# Changes to a minibinder against a Penicillium AA1-like protein

The target is an AA1-like domain-containing protein from Penicillium.

Target sequence: MHFTSFSLLALATTSLAGPVKRSESFQVQHFSAALYSNNTLGTLAFTVHDPTAHVGDACYLSWNPSGEIQPGIEMNKCAHNKFQFGFRYGLGSIENFTLDLQRVNSTQIAYQVVAAQATDSKWKCTQNPDAATKERCEYVGILDINV

Starting binder sequence: MVKEFFEFELDEDAKFYKNAAYRVLKKIIKFLKEAGGDKKLVKELEKAAEKFKNAKADKETILKHLEKIDDILEEIVAQ

The two are predicted to dock like this:
Amino acid sequence: MHFTSFSLLALATTSLAGPVKRSESFQVQHFSAALYSNNTLGTLAFTVHDPTAHVGDACYLSWNPSGEIQPGIEMNKCAHNKFQFGFRYGLGSIENFTLDLQRVNSTQIAYQVVAAQATDSKWKCTQNPDAATKERCEYVGILDINV
Amino acid sequence: MVKEFFEFELDEDAKFYKNAAYRVLKKIIKFLKEAGGDKKLVKELEKAAEKFKNAKADKETILKHLEKIDDILEEIVAQ
Repeated sequence: MHFTSFSLLALATTSLAGPVKRSESFQVQHFSAALYSNNTLGTLAFTVHDPTAHVGDACYLSWNPSGEIQPGIEMNKCAHNKFQFGFRYGLGSIENFTLDLQRVNSTQIAYQVVAAQATDSKWKCTQNPDAATKERCEYVGILDINV
Repeated sequence: MVKEFFEFELDEDAKFYKNAAYRVLKKIIKFLKEAGGDKKLVKELEKAAEKFKNAKADKETILKHLEKIDDILEEIVAQ
């Protein structure tokens, strides 16, 4: 059985009784996060592609896990200023969070729960993978986020 | 660390992602200073970051610098 991504089939739906919103998804790759040993540094990074708009970006975040200001709902611009991202309920844990992801200048905010403990989760977290790293999480494969 | 963030992007635009990596490094150094990291190692990291800033913007050179930078970072955060 084939289940293909049909952004081209959105044209076939134009025979409808009313307007049909075009379904979009963002493809997130190379998604990783880490907390380093003395709690002085956290990092999170991914690349993102909007296959319908043919636009990509690279998103990077660093923060001080011991500081007063923590990653939260406020958006962070990615390197090419095509996308921005934030954490709907904060980033209190790199094992479990809700990622907000948005094209710059769009009103649409896509979101995705990322949770290591979810059934069949592809968000794989390792404690103490080396002496410098308290925890590292990596997403296996491509994360498709519906817009 | 920083090397892993950028190694996938360098094939597409090495100069752009070198500059992005440098901006990330400056922010990390700021956080390490605020957290009271070992002053000698943080100064070593700053020197390495400035050498990186001035380095040739080709993938091999960039990754070499980032590898050395990541070694210093690992020493700082493992304390």

All structures and outcomes here are computed rather than measured, with each design judged at its predicted interface.

## Variant 1

Problem: True or false: F5L/K27H would boost the binder's predicted affinity.

Solution: False; it falls sharply. In the starting design, binder F5 on helix 1 rests against target strand residues A45 and Y60, while binder K27 grazes target S62. The variant has no reliable bound position, and the two effects cannot be separated here.

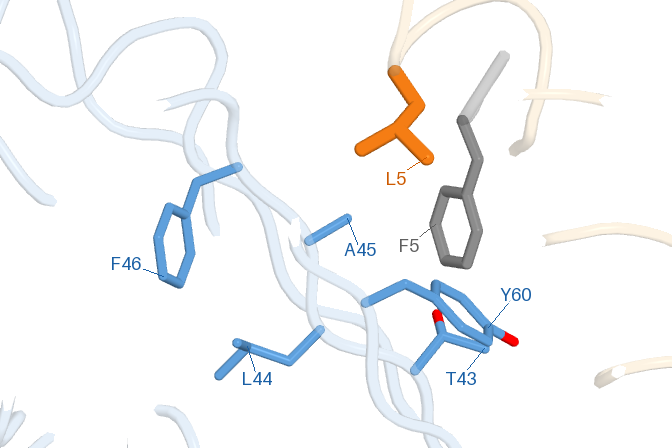
F5L near target A45, F46 and Y60, with the old side chain gray, the new one orange and target residues blue. Here and below, any dashes link polar atoms that lie close in one sampled model; some don't hold up in repeat predictions, and the text doesn't count them.

## Variant 2

Problem: Is E67D/E74Y a gain-of-affinity pair?

Solution: Yes, predicted affinity improves greatly, and both changes are kept. On helix 4, Y74 lies against target A132, which the glutamate hardly reached, although two backbone hydrogen bonds to target N38 disappear. Binder position 67 makes no lasting contact either way, but neither change is tested alone.

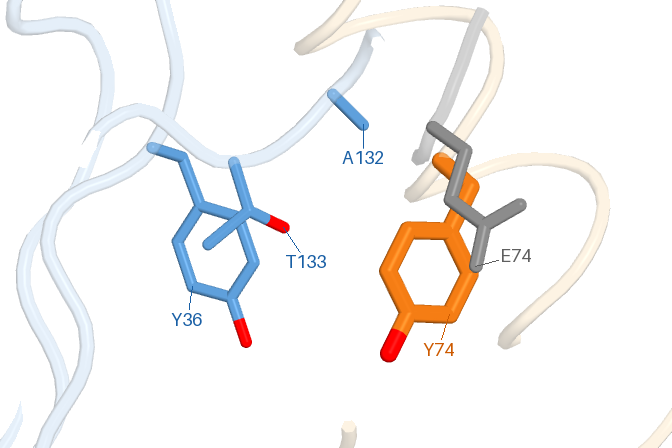
E74Y beside target Y36, A132 and T133.

## Variant 3

Problem: Would L32H/Y74T tighten or loosen the modelled grip on the target?

Solution: Loosen it severely, leaving no dependable binding arrangement. Binder L32 previously brushed target T40 and L41, and binder Y74 covered target A132. A polar ring replacing leucine, the lost tyrosine surface, or both could be responsible.

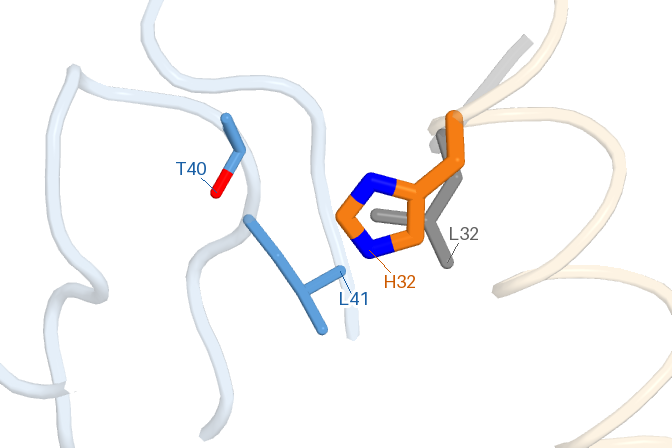
L32H laid onto the earlier design's pose, near target T40 and L41.

## Variant 4

Problem: What's the verdict on F5V?

Solution: Neutral; predicted binding is about the same. Binder F5 spans target A45, F46, T47, A58 and Y60, whereas valine reaches only A45. Neighbours may compensate: binder F6 meets target A58, and binder E9 touches target H30 and hydrogen-bonds to T47. F5 stays.

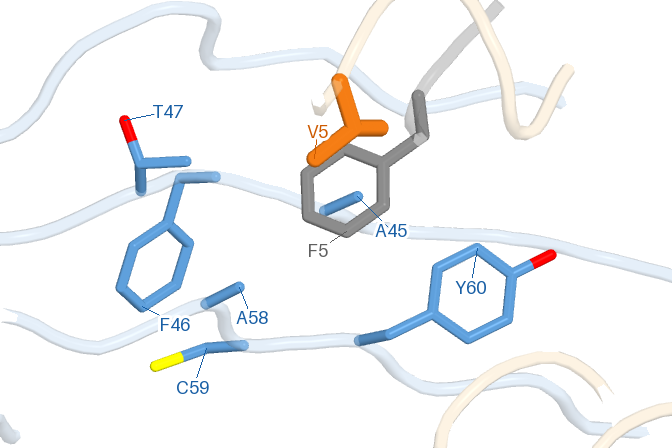
F5V among target A45, F46, T47, A58 and Y60.

## Variant 5

Problem: Would swapping the best design so far for the L25Y variant improve it?

Solution: Yes, it is a predicted improvement and carries forward. Neither side chain at this helix 2 position steadily touches the target, so the effect is probably indirect. Binder I76 and V77 regain their backbone hydrogen bonds to target N38, and binder F5 reaches target C59, though V77 leaves target A132.

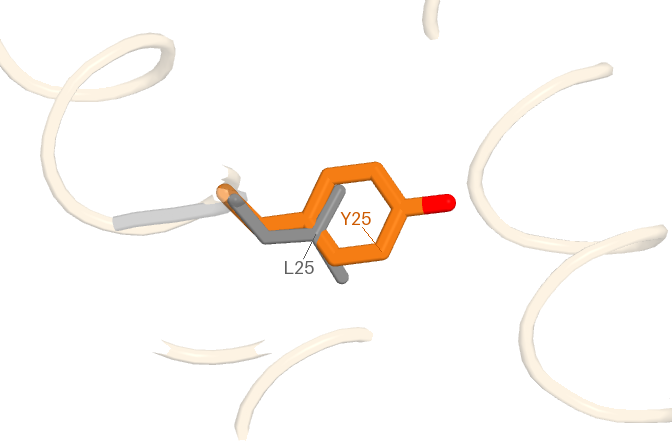
L25Y, with no target residue close enough to draw.

## Variant 6

Problem: Does F16K enhance binding to the target?

Solution: No, it reduces predicted binding. Binder F16 on helix 2 covers target loop residues A79 and H80, while lysine keeps only H80. A flexible, charged chain probably covers this patch less well, despite a new hydrogen bond from binder R23 to the target's A79 backbone.

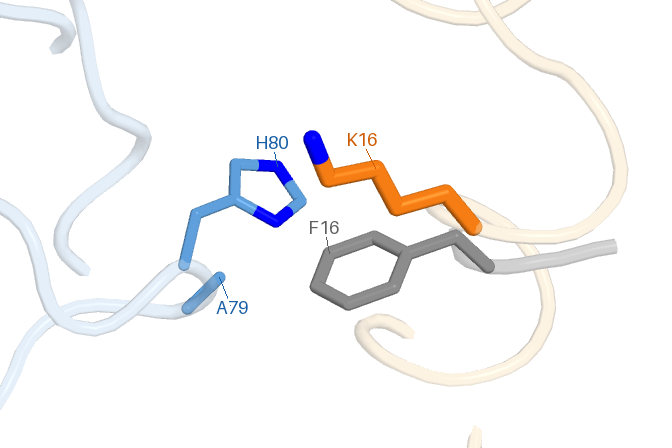
F16K beside target A79 and H80.

## Variant 7

Problem: True or false: F5Y/K27M would raise affinity.

Solution: False; computed affinity drops steeply. Binder Y5 hydrogen-bonds to target T43 and retains A45 and Y60, but gives up F46, T47, A58 and C59. Binder M27, like the lysine, only skims target S62. A new salt bridge from binder E4 to target R136 does not rescue the pair, and either change could be at fault.

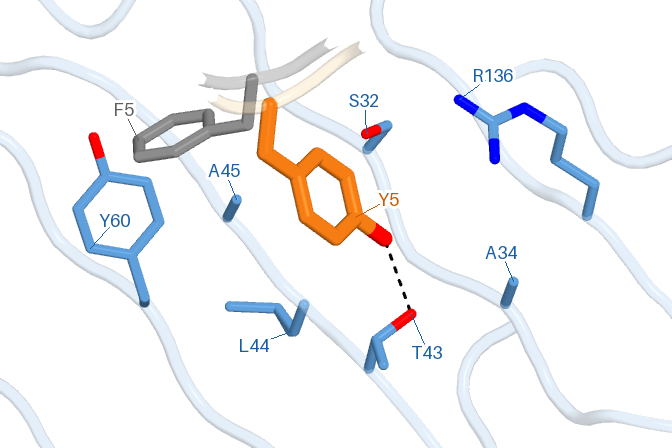
F5Y near target T43, A45, Y60 and R136.

## Variant 8

Problem: Does F16V/I28Q bring a gain in affinity?

Solution: No, it lowers expected affinity. Binder V16 holds target H80 but loses A79, and binder Y17 loses its hydrogen bond to H80. Binder Q28 preserves isoleucine's contact with target L41 and adds a hydrogen bond to S62. That bond may not repay the cost of removing water from an amide, or the smaller valine may be responsible.

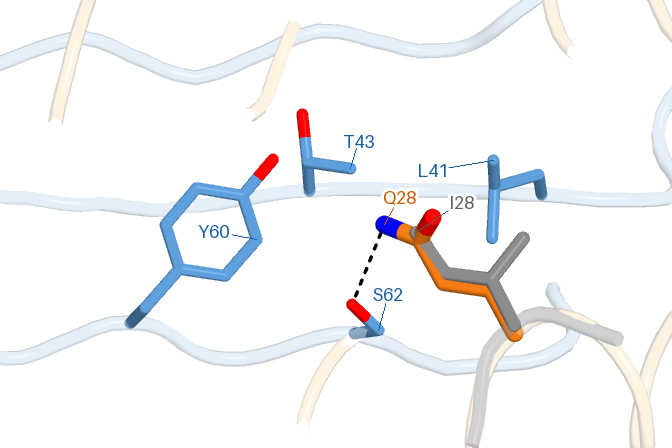
I28Q among target L41, T43, Y60 and S62.

## Variant 9

Problem: Would F5L/F16K tighten or loosen the predicted grip?

Solution: Loosen it greatly; the binder cannot be placed with confidence. The pair removes two rings, one from the target strands around A45 and Y60, the other from the target loop at A79 and H80. F16K is already unfavourable alone and may contribute here.

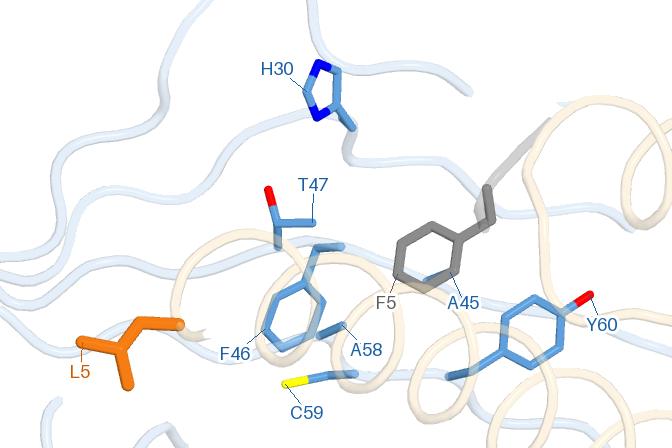
F5L laid onto the earlier design's pose, near target A45, T47, A58 and Y60.

## Variant 10

Problem: What's the verdict on F5L alone?

Solution: Very unfavourable, with much weaker predicted binding. Phenylalanine's broad contact across the target strands shrinks to a glancing touch on A45. The binder shifts, and its V77 leaves target L41. Size alone cannot explain this, since the smaller valine was tolerated in an earlier design; shape may matter.

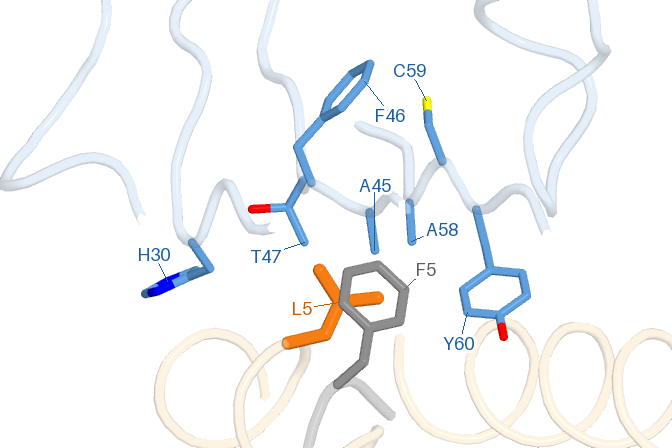
F5L among target H30, A45, T47, A58 and Y60.

## Variant 11

Problem: Would Y74P/V77L improve on the best design so far?

Solution: No, it is a large predicted setback. Binder L77 preserves valine's contacts with target Y36, L41 and N38, but binder P74 scarcely reaches target A132, where tyrosine rested. Proline lacks a backbone NH and could distort helix 4, though its effect is not isolated.

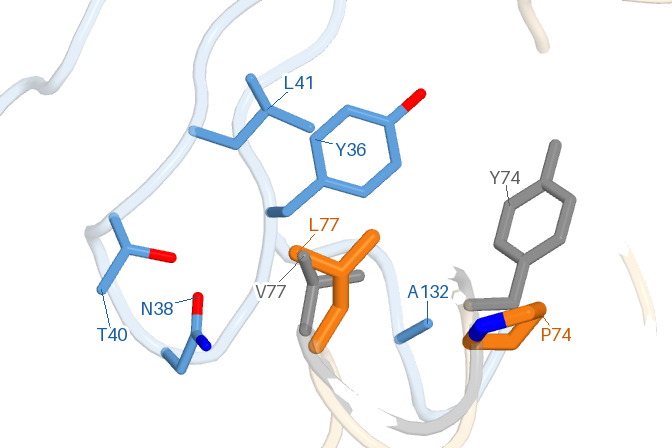
Y74P/V77L near target Y36, N38, L41 and A132.

## Variant 12

Problem: Does M1V/F6Q enhance binding?

Solution: No, modelled binding is far weaker, and no convincing complex forms. Binder M1 previously lay against target Y36 and L41, and binder F6 against target Y60. Shortening one and making the other polar plausibly strips away hydrophobic contact.

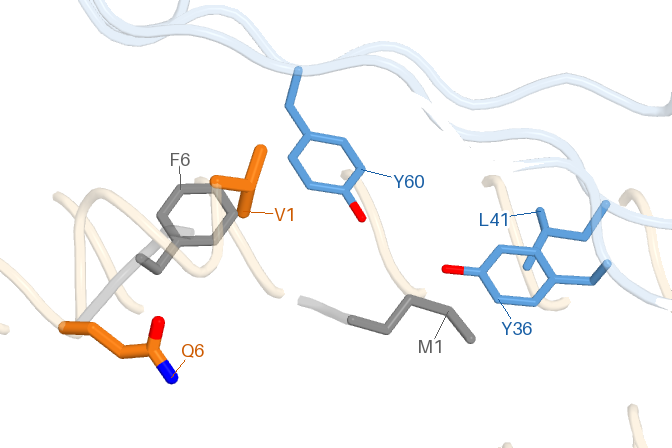
M1V/F6Q laid onto the earlier design's pose, near target Y36, L41 and Y60.

## Variant 13

Problem: True or false: I28Y/Y74F would boost affinity.

Solution: False; predicted affinity plunges, and the binder's placement becomes uncertain. Binder I28 sat against target L41, where a bulky tyrosine may not fit. Y74F removes only a hydroxyl from the ring facing target A132, but cannot be ruled out as a cause.

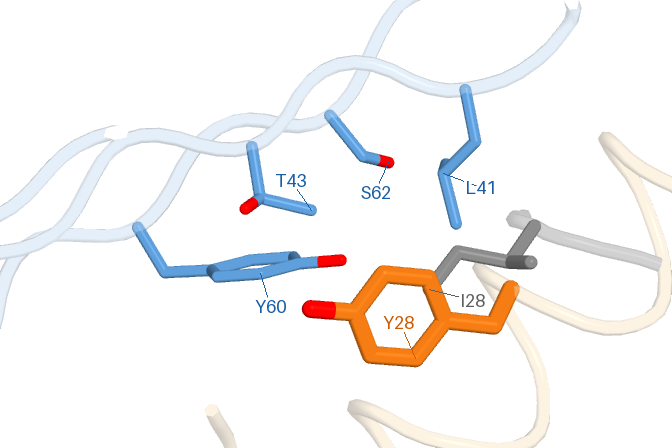
I28Y among target L41, T43, Y60 and S62.

## Variant 14

Problem: Is A35E a gain-of-affinity change?

Solution: No, it greatly reduces computed affinity. Binder A35 on helix 2 nestles against target loop residue T40. Glutamate trades this for a hydrogen bond to target N64, and binder F5 loses target C59. The site seems to suit a small nonpolar group better than a long, charged one.

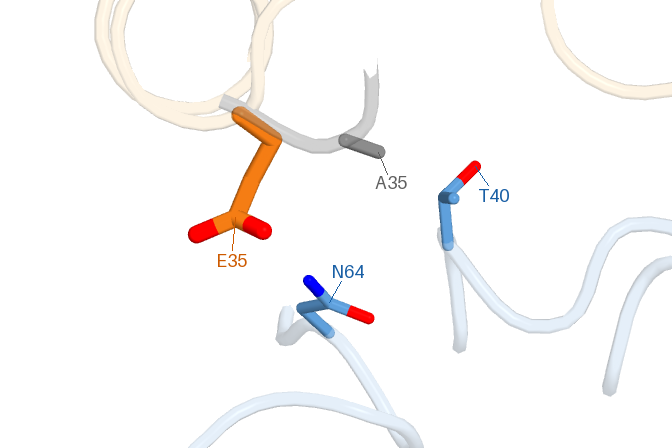
A35E beside target T40 and N64.

## Variant 15

Problem: Would F5Y/F31I tighten or loosen the modelled grip?

Solution: Neither, likely, so the pair is dropped. Binder Y5 narrows its packing to target A45 and Y60 but hydrogen-bonds to S32. Binder I31 keeps phenylalanine's contacts with target S62, W63 and N64 and adds L41, while binder E4 pairs with target R136. Set beside variant 7, this suggests that the change accompanying F5Y matters.

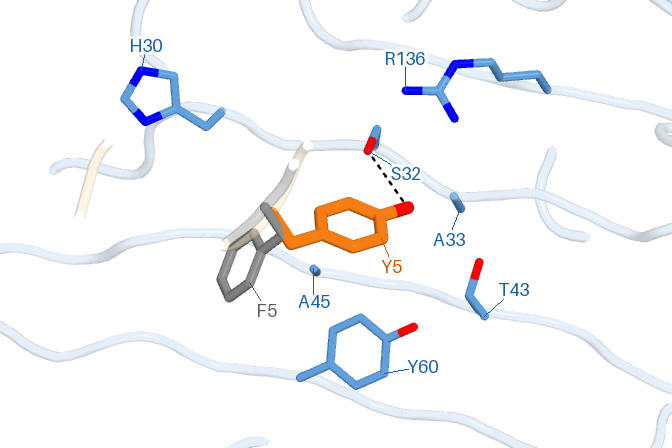
F5Y near target S32, A45, Y60 and R136.

## Variant 16

Problem: What's the verdict on F16L/A78Y?

Solution: Strongly unfavourable for predicted binding. Binder L16 still touches target A79 and H80, and binder Y78 adds target A131 to alanine's contact with A132. Binder Y17 loses its hydrogen bond to target H80, but the contacts hardly explain so large a fall.

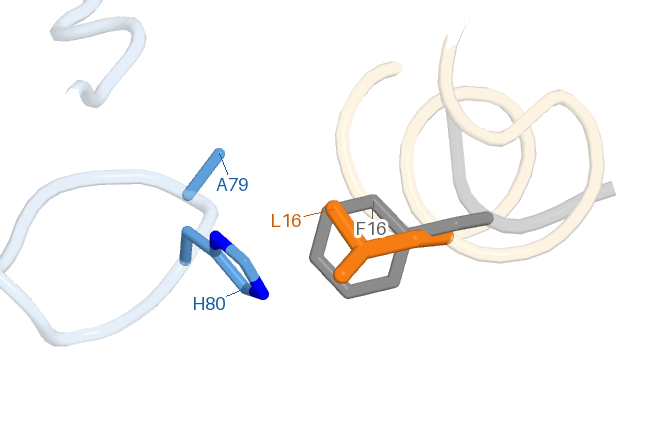
F16L beside target A79 and H80.

## Variant 17

Problem: Would swapping the best design so far for E9W/F31L be an improvement?

Solution: Yes, predicted binding improves, and both changes are kept. Binder E9 only brushed target T47 and A58; tryptophan's broad ring lies against both and D57, plausibly covering these strands better. Binder L31 retains target S62 and W63 but releases N64. Elsewhere, binder E4 gains a salt bridge to target R136, binder K27 a hydrogen bond to the target's S62 backbone, and binder Y74 contact with target Y36. Neither change can take sole credit.

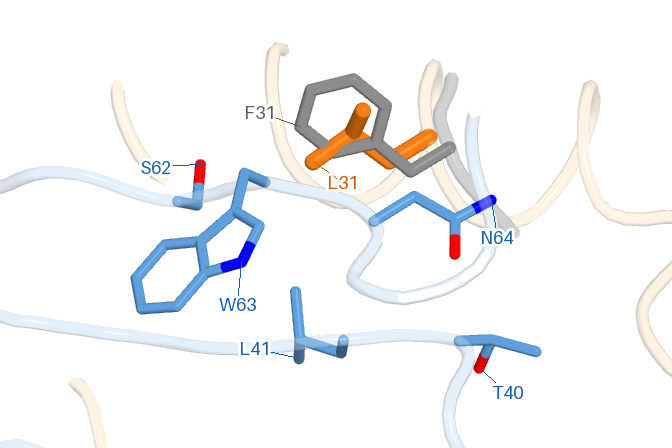
F31L near target L41, S62, W63 and N64.

## Variant 18

Problem: Does E4Q/K27S enhance binding?

Solution: No, predicted binding is essentially unaltered, and the pair is not adopted. Binder Q4 loses the salt bridge to target R136, and binder S27 the hydrogen bond to target S62. These links may add little because water competes for them.

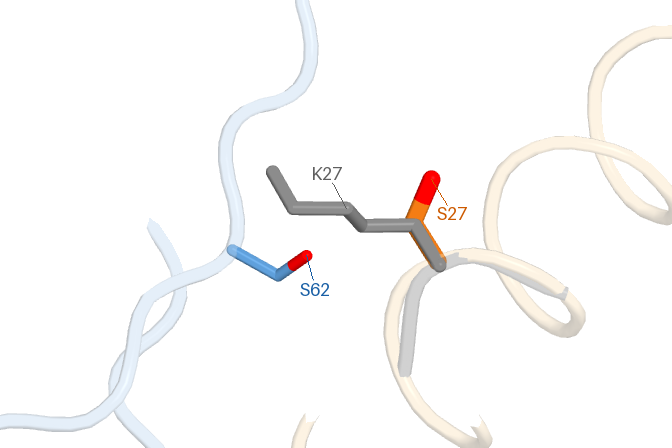
K27S beside target S62.

## Variant 19

Problem: True or false: F8Y would boost affinity.

Solution: False; expected affinity stays level, and F8 remains. Either ring on binder helix 1 rests against target loop residue H30, and the hydroxyl gains no new target partner.

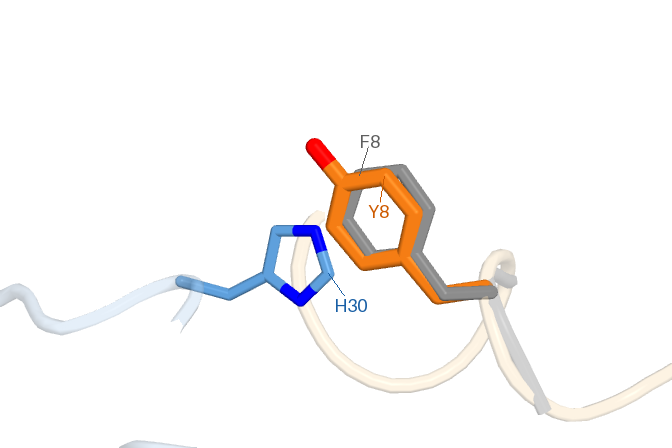
F8Y beside target H30.

## The best design and what the target wants

The best design overall is variant 17, which carries E9W/L25Y/F31L/E67D/E74Y and is predicted to bind far better than the start.

Final sequence: MVKEFFEFWLDEDAKFYKNAAYRVYKKIIKLLKEAGGDKKLVKELEKAAEKFKNAKADKETILKHLDKIDDILYEIVAQ

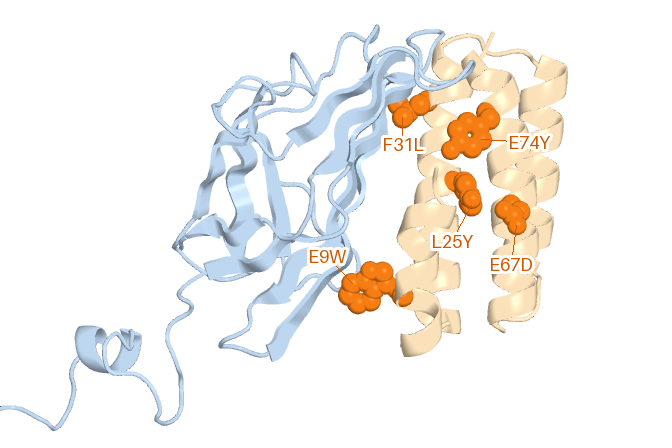
The final complex, with the target pale blue, the binder pale orange and side chains that differ from the start as orange spheres.

The predictions favor broad hydrophobic cover of the target's strands. Binder F5, F6 and W9 lie over the patch formed by target A45, T47, A58 and Y60, while binder M1, I28 and V77 gather around target L41. At the loops, they favor an aromatic binder F16 against target A79 and H80, and a small binder A35 against target T40. Binder Y74, facing target Y36 and A132, and binder L31, facing target S62 and W63, each belong to a favourable pair, as does W9. Binder Y25 appears to help indirectly.

Binder position 8 accepts either ring tried, and the charges at 4 and 27 can be removed together at little predicted cost. The clearest changes to avoid are F5L, F16K and A35E. Pairs that put proline in helix 4, or glutamine or tyrosine at position 28, also fare poorly. A new hydrogen bond does not reliably make up for lost packing in these predictions.